The binder, a nanobody, covers a patch of strands and adjoining loops on a T9SS type A sorting domain-containing protein from a Chitinophagaceae bacterium, where a tryptophan and several aliphatic side chains lie among charged residues.

Target: MKKKTSLFFLVLLISATSLLAQTKSPEKIELPADVSIINAQLDVFKSNVYNHVQLTDLDVEKFDKISITNKQGTVLIKKTVNTPIANMDLSQLEDGVYLLGLWSSTNMREKIIKFIIRR

Starting nanobody: QVQLVESGGGLVQPGGSLRLSCAASGFTFGATLMGWYRQAPGKQRELVARFLNDFYEGYADSVKGRFTISGDNAKNTVYLQMNSLKPEDTAVYYCNALDYLAVSGSNADDYWGQGTQVTVSS

The predicted pose of the binder on its target:
């Protein structure tokens, strides 16, 4: 990079994008024990060293299926659970926006969590 | 701009069948949670079925075993196959889409069709 104030203008455009990223520290992908995200204002960030996620305290009477979906609608991870612990390998997911879904096969109950992978 | 257009309603005898369609445009179909609601005169709107393409189907107890929700990604269309219809199924049926990816801050956007009338009577 040389050198000049007009390159500073291009850096400022990059910095505006980076400023949005910089307002959020890298975050772990963790779920509170009883998460509801009907109000989808919560963003979760994952650092690029985070290869596995363990969900614990799953209420298997309420939720027996887990999904991770990319923003194109592709279900990338499908898991049926019957214990309160689920392990997911996220190492193959590219940077981007994802949806974590908890689902019930016996009633119309779901919880959806939006999260972001940024490395 | 999201648009949902329902079709397939009509008059049918008890025990008959109808297939409702909801053609969707303006969003990525596979990442959108689709649903059918119904509202009879003087009653609250109630959820009938939920659908996430190729993964999840859910039904209200009153319609389990009689109604089937499905989708066609190529046509961006969700269907409700209604069999063994009863007079209590008479209602306006609405298609609904909930788009979690379009959320900007505090709002979960949901979208509604205009509704299609289903009447079950002799």
């Amino acid at each position: 990079m040389k050198k000049k104030t007009s390159l500073f203008f291009l850096v400022l455009l990059i910095s505006a994008t980076s400023l949005l990223a910089q307002t959020k520290s890298p975050e772990k992908i963790e779920l509170p024990a009883d998460v509801s995200i009907i109000n989808a204002q919560l963003d979760v960030f994952k650092s690029n060293v985070y290869n596995h996620v363990q969900l614990t305290d799953l209420d298997v009477e309420k939720f027996d299926k887990i999904s991770i979906t990319n923003k194109q609608g592709t279900v990338l991870i499908k898991k049926t659970v019957n214990t309160p612990i689920a392990n997911m390998d996220l190492s193959q997911l590219e940077d981007g926006v994802y949806l974590l879904g908890l689902w019930s096969s016996t009633n119309m109950r779901e919880k959806i969590i939006k999260f972001i992978i940024r490395r | 701009q999201v648009q949902l257009v329902e079709s397939g309603g009509g008059l049918v005898q008890p025990g008959g069948s109808l297939r409702l369609s909801c053609a969707a445009s303006g969003f990525t179909f596979g990442a959108t949670l689709m649903g059918w609601y119904r509202q009879a005169p003087g009653k609250q709107r109630e959820l009938v079925a939920r659908f996430l393409n190729d993964f999840y189907e859910g039904y209200a107890d009153s319609v389990k075993g009689r109604f089937t929700i499905s989708g066609d990604n190529a046509k961006n269309t969700v269907y409700l196959q209604m069999n063994s219809l009863k007079p209590e199924d008479t209602a306006v049926y609405y298609c609904n889409a909930l788009d979690y990816l379009a959320v900007s801050g505090s709002n979960a956007d949901d979208y509604w069709g205009q509704g299609t009338q289903v009447t079950v009577s002799s």

Numbering runs sequentially along each chain, with no antibody scheme. At the start, binder Leu33 in CDR1 and Leu52, Phe55 and Tyr56 in CDR2 gather around target Trp103. Binder Arg50 forms a salt bridge with target Glu110, while CDR3 rests against target Leu99 and Ile112. All structures and binding outcomes here are computational estimates; none has been measured.

## Variant 1: G30P

For G30P, with the starting design as reference, predicted binding is about the same. In CDR1, Gly30 only grazes target Gly73, whereas proline lies against both Gln72 and Gly73. The pose shifts and binder Phe55 picks up target Lys65 and Ile66, but the added contact brings no clear benefit, so the starting design stays.

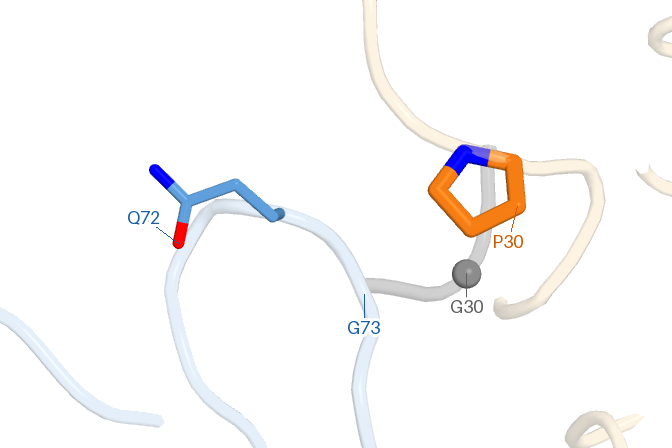
G30P beside target Gln72 and Gly73, with the old binder laid onto the new pose, the old side chain gray, the new one orange and target residues blue. Throughout, dashed lines are the polar contacts of just the one model drawn; the discussion ignores those that don't recur across predictions.

## Variant 2: F55R

Against the starting design, F55R is predicted to make a poorer binder. The CDR2 phenylalanine lies across target Ser67, Val75, Lys78 and Trp103. The variant has no reliable pose, so we can only infer that a flexible cation is ill suited to a partly hydrophobic site beside a lysine.

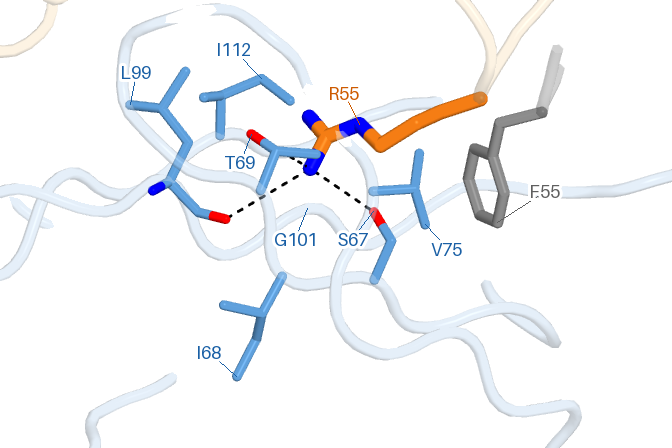
F55R with target residues including Ser67, Thr69 and Val75.

## Variant 3: Y56D

Y56D in the binder is expected to lower affinity. Tyr56 sets its ring against target Trp103 and hydrogen-bonds to the backbone of Ser104 and Asn107. Aspartate probably lacks the surface and reach to do the same, though this complex cannot be modelled with confidence.

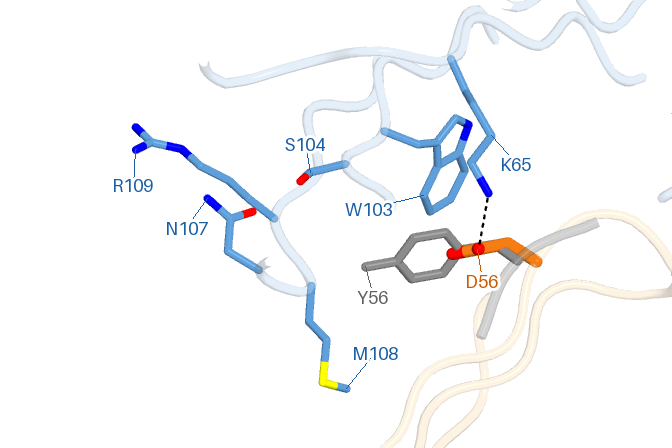
Y56D with target Trp103, Ser104, Asn107 and their neighbours.

## Variant 4: V103G/S106G/D109Q

As modelled, V103G/S106G/D109Q may well bind more tightly than the starting design, and it becomes the best design so far. All three changes are in CDR3. Binder Val103 only brushes target Lys114, but in the shifted pose Gly103 hydrogen-bonds to it through the backbone. Binder position 106 loses a marginal contact with target Gln41, and position 109 has no stable contact before or after. The glycines may let the loop settle closer, but no single change can take the credit.

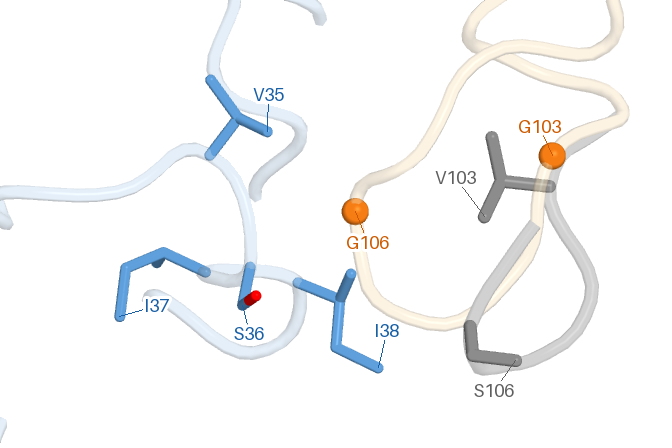
S106G and V103G with target Val35 through Ile38, the old binder laid onto the new pose.

## Variant 5: G106F

Comparing G106F with the best design so far gives equivalent predicted binding, and glycine stays. Binder Gly106 has no stable partner, while phenylalanine reaches target Pro32, Lys111 and Ile113. Perhaps the newly buried surface only repays a loss of loop freedom.

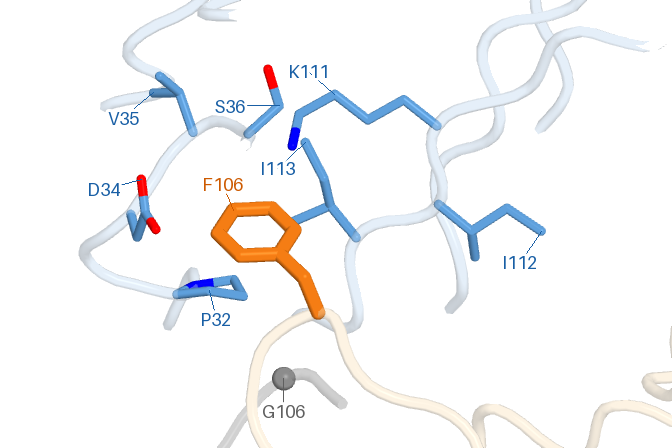
G106F with target residues including Pro32, Lys111 and Ile113.

## Variant 6: L33G/Y59E/Y100S

Against the best design so far, L33G/Y59E/Y100S is predicted to leave a far poorer binder. Beforehand, binder Leu33 contacts target Trp103 and Glu110, binder Tyr100 covers target Leu99 and Ile112, and Tyr59 in CDR2 just reaches target Met108. No dependable pose emerges afterwards. Stripping hydrophobic bulk is a likely cause, but the three effects cannot be separated.

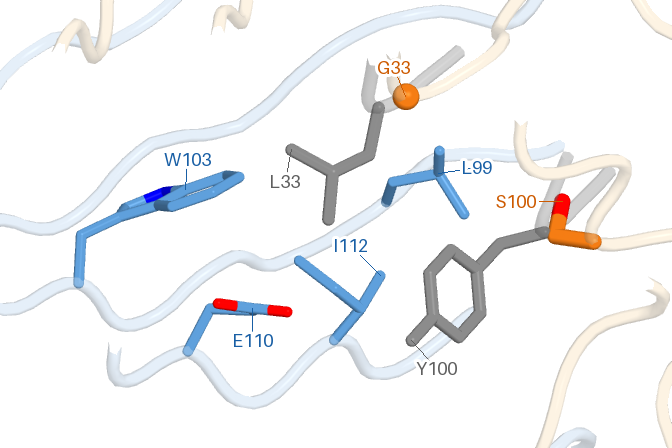
Y100S and L33G laid onto the earlier design's pose, with target Leu99, Trp103, Glu110 and Ile112.

## Variant 7: L52F

L52F in the binder is expected to raise affinity greatly, and it is carried forward. Leucine at this CDR2 position meets only target Trp103; phenylalanine keeps that contact and extends to Thr69. The broader, flat ring plausibly fills space between them that leucine leaves open.

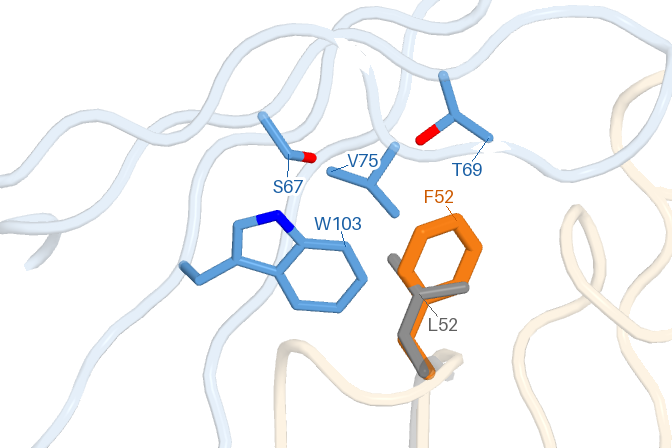
L52F with target Ser67, Thr69, Val75 and Trp103, the old binder laid onto the new pose.

## Variant 8: L98E

Taken alone, L98E may well tighten binding further, by the prediction, and it joins the best design so far. Neither residue at this CDR3 position holds a steady contact with the target. Elsewhere, binder Tyr56 trades its hydrogen bonds to target Ser104 and Asn107 for bonds to the Arg109 backbone and to Glu110, against which it also rests. Binder Phe55 leaves target Val75. The effect seems indirect, and the contacts do not reveal its route.

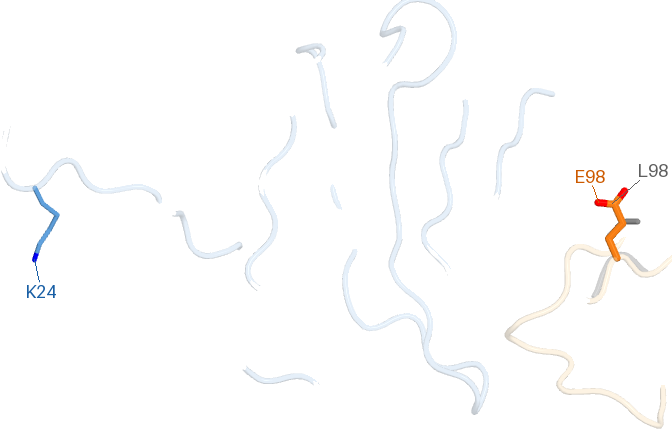
L98E with target Lys24.

## Variant 9: G30H

For G30H, relative to the best design so far, computed binding is far worse. Binder Gly30 skims target Thr69 and Gly73, and histidine presses against Gly73. Binder Phe55 exchanges target Ile66 for Val75, and binder Tyr56 no longer rests on target Glu110. Since compact proline is tolerated in the starting design, histidine's greater bulk may be what disturbs CDR2.

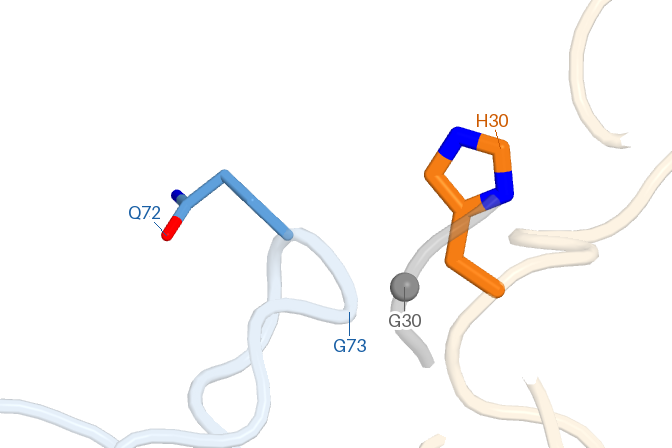
G30H beside target Gln72 and Gly73.

## Variant 10: F52L

Against the best design so far, the reversion F52L is predicted to give a much weaker binder. Leucine keeps target Trp103 but loses Thr69. Binder Phe55 regains target Val75, yet the CDR2 hydrogen bonds to target Lys65, Arg109 and Glu110 disappear, suggesting that the ring at 52 also helps seat its neighbours.

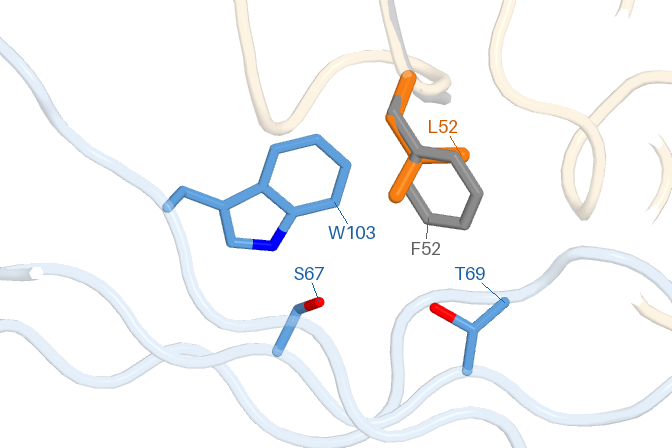
F52L with target Ser67, Thr69 and Trp103, the old binder laid onto the new pose.

## Variant 11: F55Q/Y56W/Y59F

F55Q/Y56W/Y59F in CDR2 is expected to lower affinity. Binder Gln55 contacts target Ser67, Val75 and Lys78 but gives up phenylalanine's hold on Lys65, Ile66 and Trp103. Binder Trp56 keeps target Trp103 and Glu110 and adds Met108, while hydrogen-bonding to the Ser104 backbone instead of Arg109 and Glu110. Binder position 59 remains peripheral, and binder Leu33 and Phe52 pick up target Ile112. The missing ring at 55 or the altered bonding at 56 could each contribute.

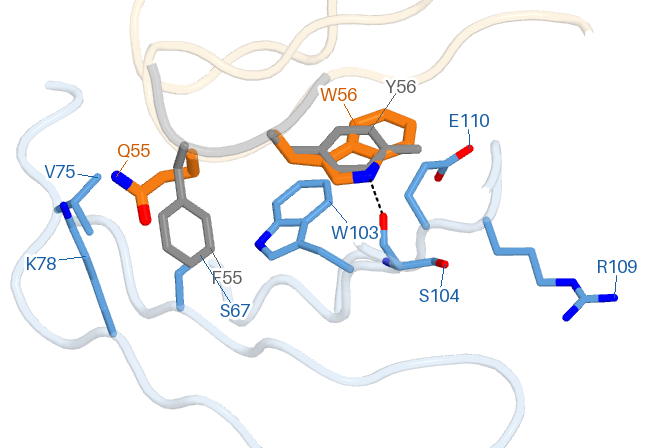
Y56W and F55Q with target residues including Lys78, Trp103 and Glu110.

## Variant 12: F52L/F55E/Y100F

As modelled, F52L/F55E/Y100F may well bind far less tightly than the best design so far. Binder Leu52 meets target Ile112 in place of Thr69 and Trp103. Binder Glu55 gains a salt bridge to target Lys78 and a backbone hydrogen bond to Trp103, but leaves Lys65 through Ser67. Binder Phe100 retains only target Ile112, and both it and binder Gly105 lose backbone bonds to target Lys114. The new charge pair apparently cannot offset the combined losses.

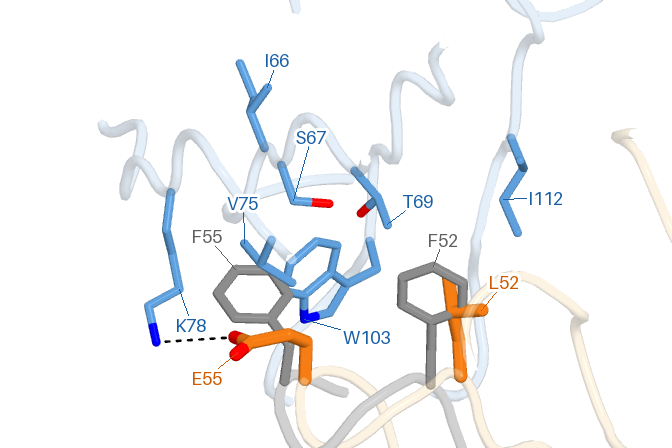
F55E and F52L with target residues including Thr69, Lys78, Trp103 and Ile112.

## Variant 13: F55L/E98K/G106S

With the best design so far as reference, F55L/E98K/G106S comes out worse in predicted binding. Binder Leu55 keeps the backbone bond to target Lys65 and gains Val75, but no longer lies against Lys65 and Ile66. In CDR3, position 98 still lacks a stable partner, while Ser106 hydrogen-bonds to target Asp34. Binder Phe52 moves from target Thr69 toward Leu99 and Ile112. Either the smaller side chain at 55 or the charge reversal might matter, and the serine cannot be excluded.

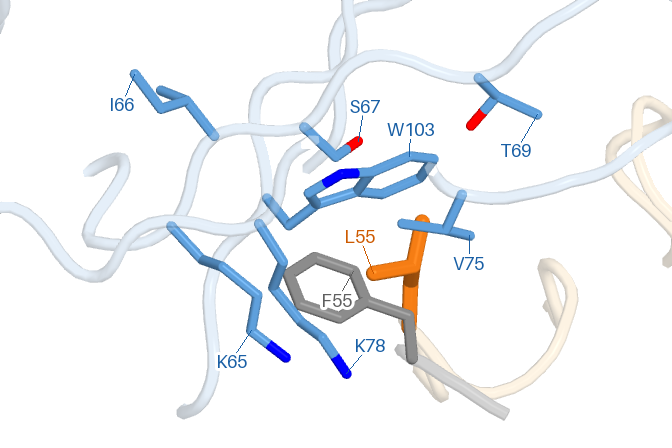
F55L with target residues including Lys65, Ile66, Val75 and Trp103.

## Variant 14: Y56F

Against the best design so far, Y56F is predicted to make a poorer binder. The ring still meets target Trp103, but the contact with Glu110 and the hydrogen bonds to it and the Arg109 backbone are gone. Only a hydroxyl has been removed, so its bonding probably matters, even though binder Asp54 gains a salt bridge to target Lys78.

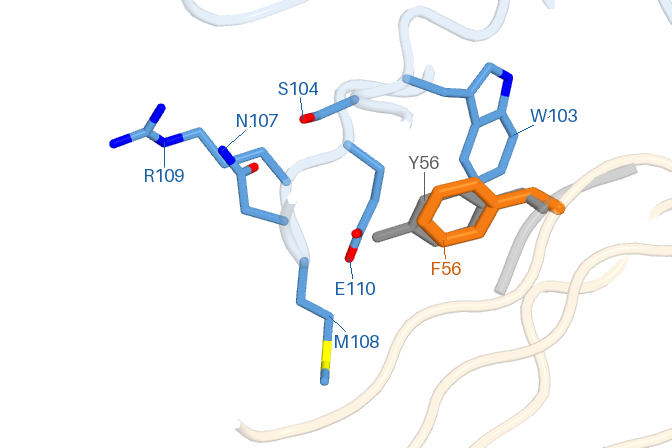
Y56F with target residues including Trp103, Arg109 and Glu110.

## Variant 15: F52A

F52A in the binder is expected to lower affinity sharply. Alanine still touches target Trp103 but, like leucine, misses Thr69. Binder Phe55 loses target Ile66 and its bond to Lys65, and binder Arg50 stops leaning on target Glu110. Both smaller residues thus point to a space that suits a full ring.

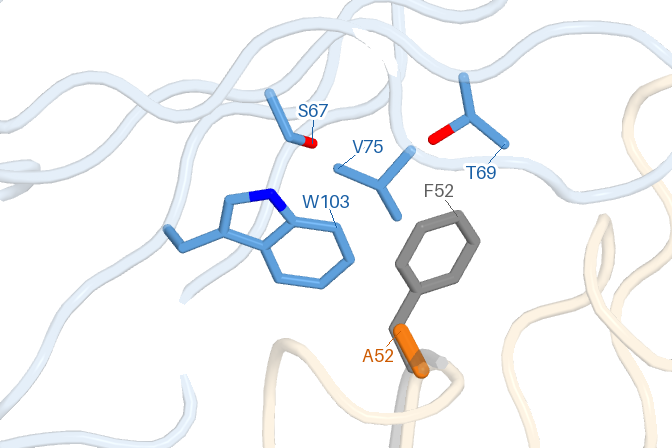
F52A with target Ser67, Thr69, Val75 and Trp103.

## Variant 16: L33V

Taken alone, L33V may well bind less tightly in the model than the best design so far. Leucine spans target Trp103 and Glu110, whereas the shorter valine reaches only Trp103. Binder Arg50 no longer lies against target Glu110, and binder Tyr56 switches its hydrogen bonding to target Ser104. Leucine's length may organize this corner, and a new salt bridge from binder Asp54 to target Lys78 does not make up the difference.

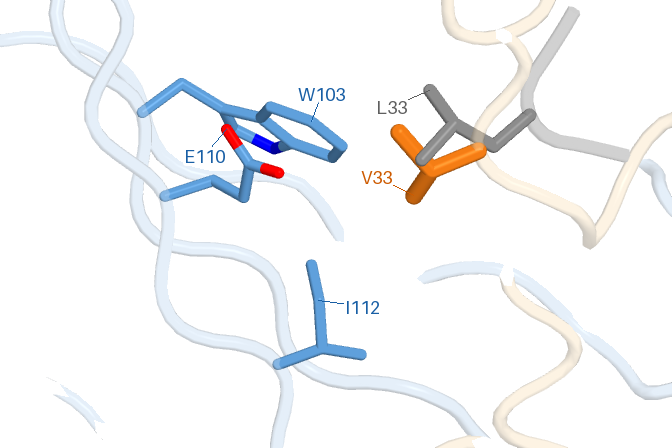
L33V with target Trp103, Glu110 and Ile112.

## Variant 17: Y100R

For Y100R, compared with the best design so far, predicted binding is far worse. Arginine still lies along target Leu99 and Ile112, but the backbone bond to Lys114 is lost, and binder Tyr56 turns from target Arg109 and Glu110 to Asn107. A positive charge may sit badly on this hydrophobic patch near a lysine.

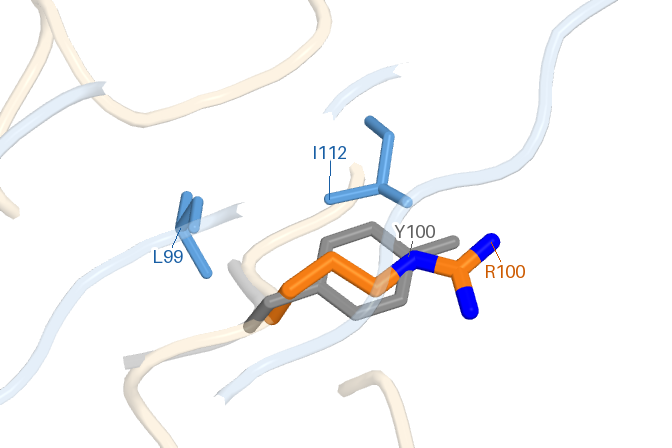
Y100R with target Leu99 and Ile112.

## Variant 18: N53S

Against the best design so far, N53S is predicted to leave a weaker binder. Asn53 in CDR2 hydrogen-bonds to the backbone of target Gly73 and rests on Val75; serine, probably too short, only grazes them. Binder Phe55 also loses target Ile66, and binder Tyr56 again swaps its bonds for one to target Asn107.

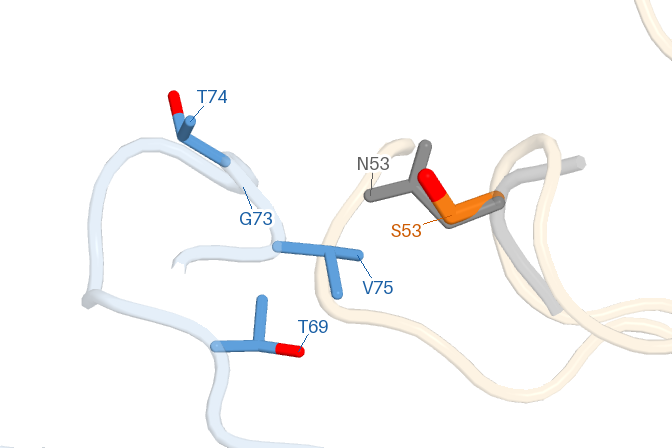
N53S with target Thr69, Gly73, Thr74 and Val75.

## The design and its target

The best design overall is variant 8, carrying L52F/L98E/V103G/S106G/D109Q. Its interface is modelled with confidence, and it is predicted to bind far better than the start.

Final nanobody: QVQLVESGGGLVQPGGSLRLSCAASGFTFGATLMGWYRQAPGKQRELVARFFNDFYEGYADSVKGRFTISGDNAKNTVYLQMNSLKPEDTAVYYCNAEDYLAGSGGNAQDYWGQGTQVTVSS

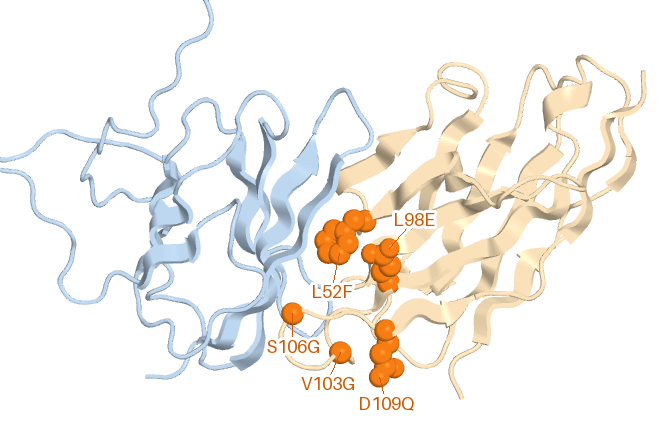
The whole final complex, with the target pale blue, the binder pale orange and side chains that differ from the start as orange spheres.

The predictions favor an aromatic CDR2 around target Trp103. The clearest preference is phenylalanine at binder position 52, reaching target Thr69. Beside it they favor phenylalanine at 55 and tyrosine at 56, hydroxyl included, for bonding to target Arg109 and Glu110. Binder Leu33 and Asn53 seem to need their full length, one for packing and the other for hydrogen bonding.

In CDR3, they favor tyrosine at 100 over target Leu99 and Ile112, and a backbone that can bond to target Lys114, although the glycines at binder positions 103 and 106 are supported only as a group with Gln109. Glutamate at binder position 98 helps without a steady contact.

By the same predictions, avoid shrinking the side chains around target Trp103, putting arginine at binder position 55 or 100 or aspartate at 56, and placing histidine at 30. Extra contacts at the rim, and salt bridges to target Lys78, do not rescue variants that disturb the central packing and its hydrogen bonds.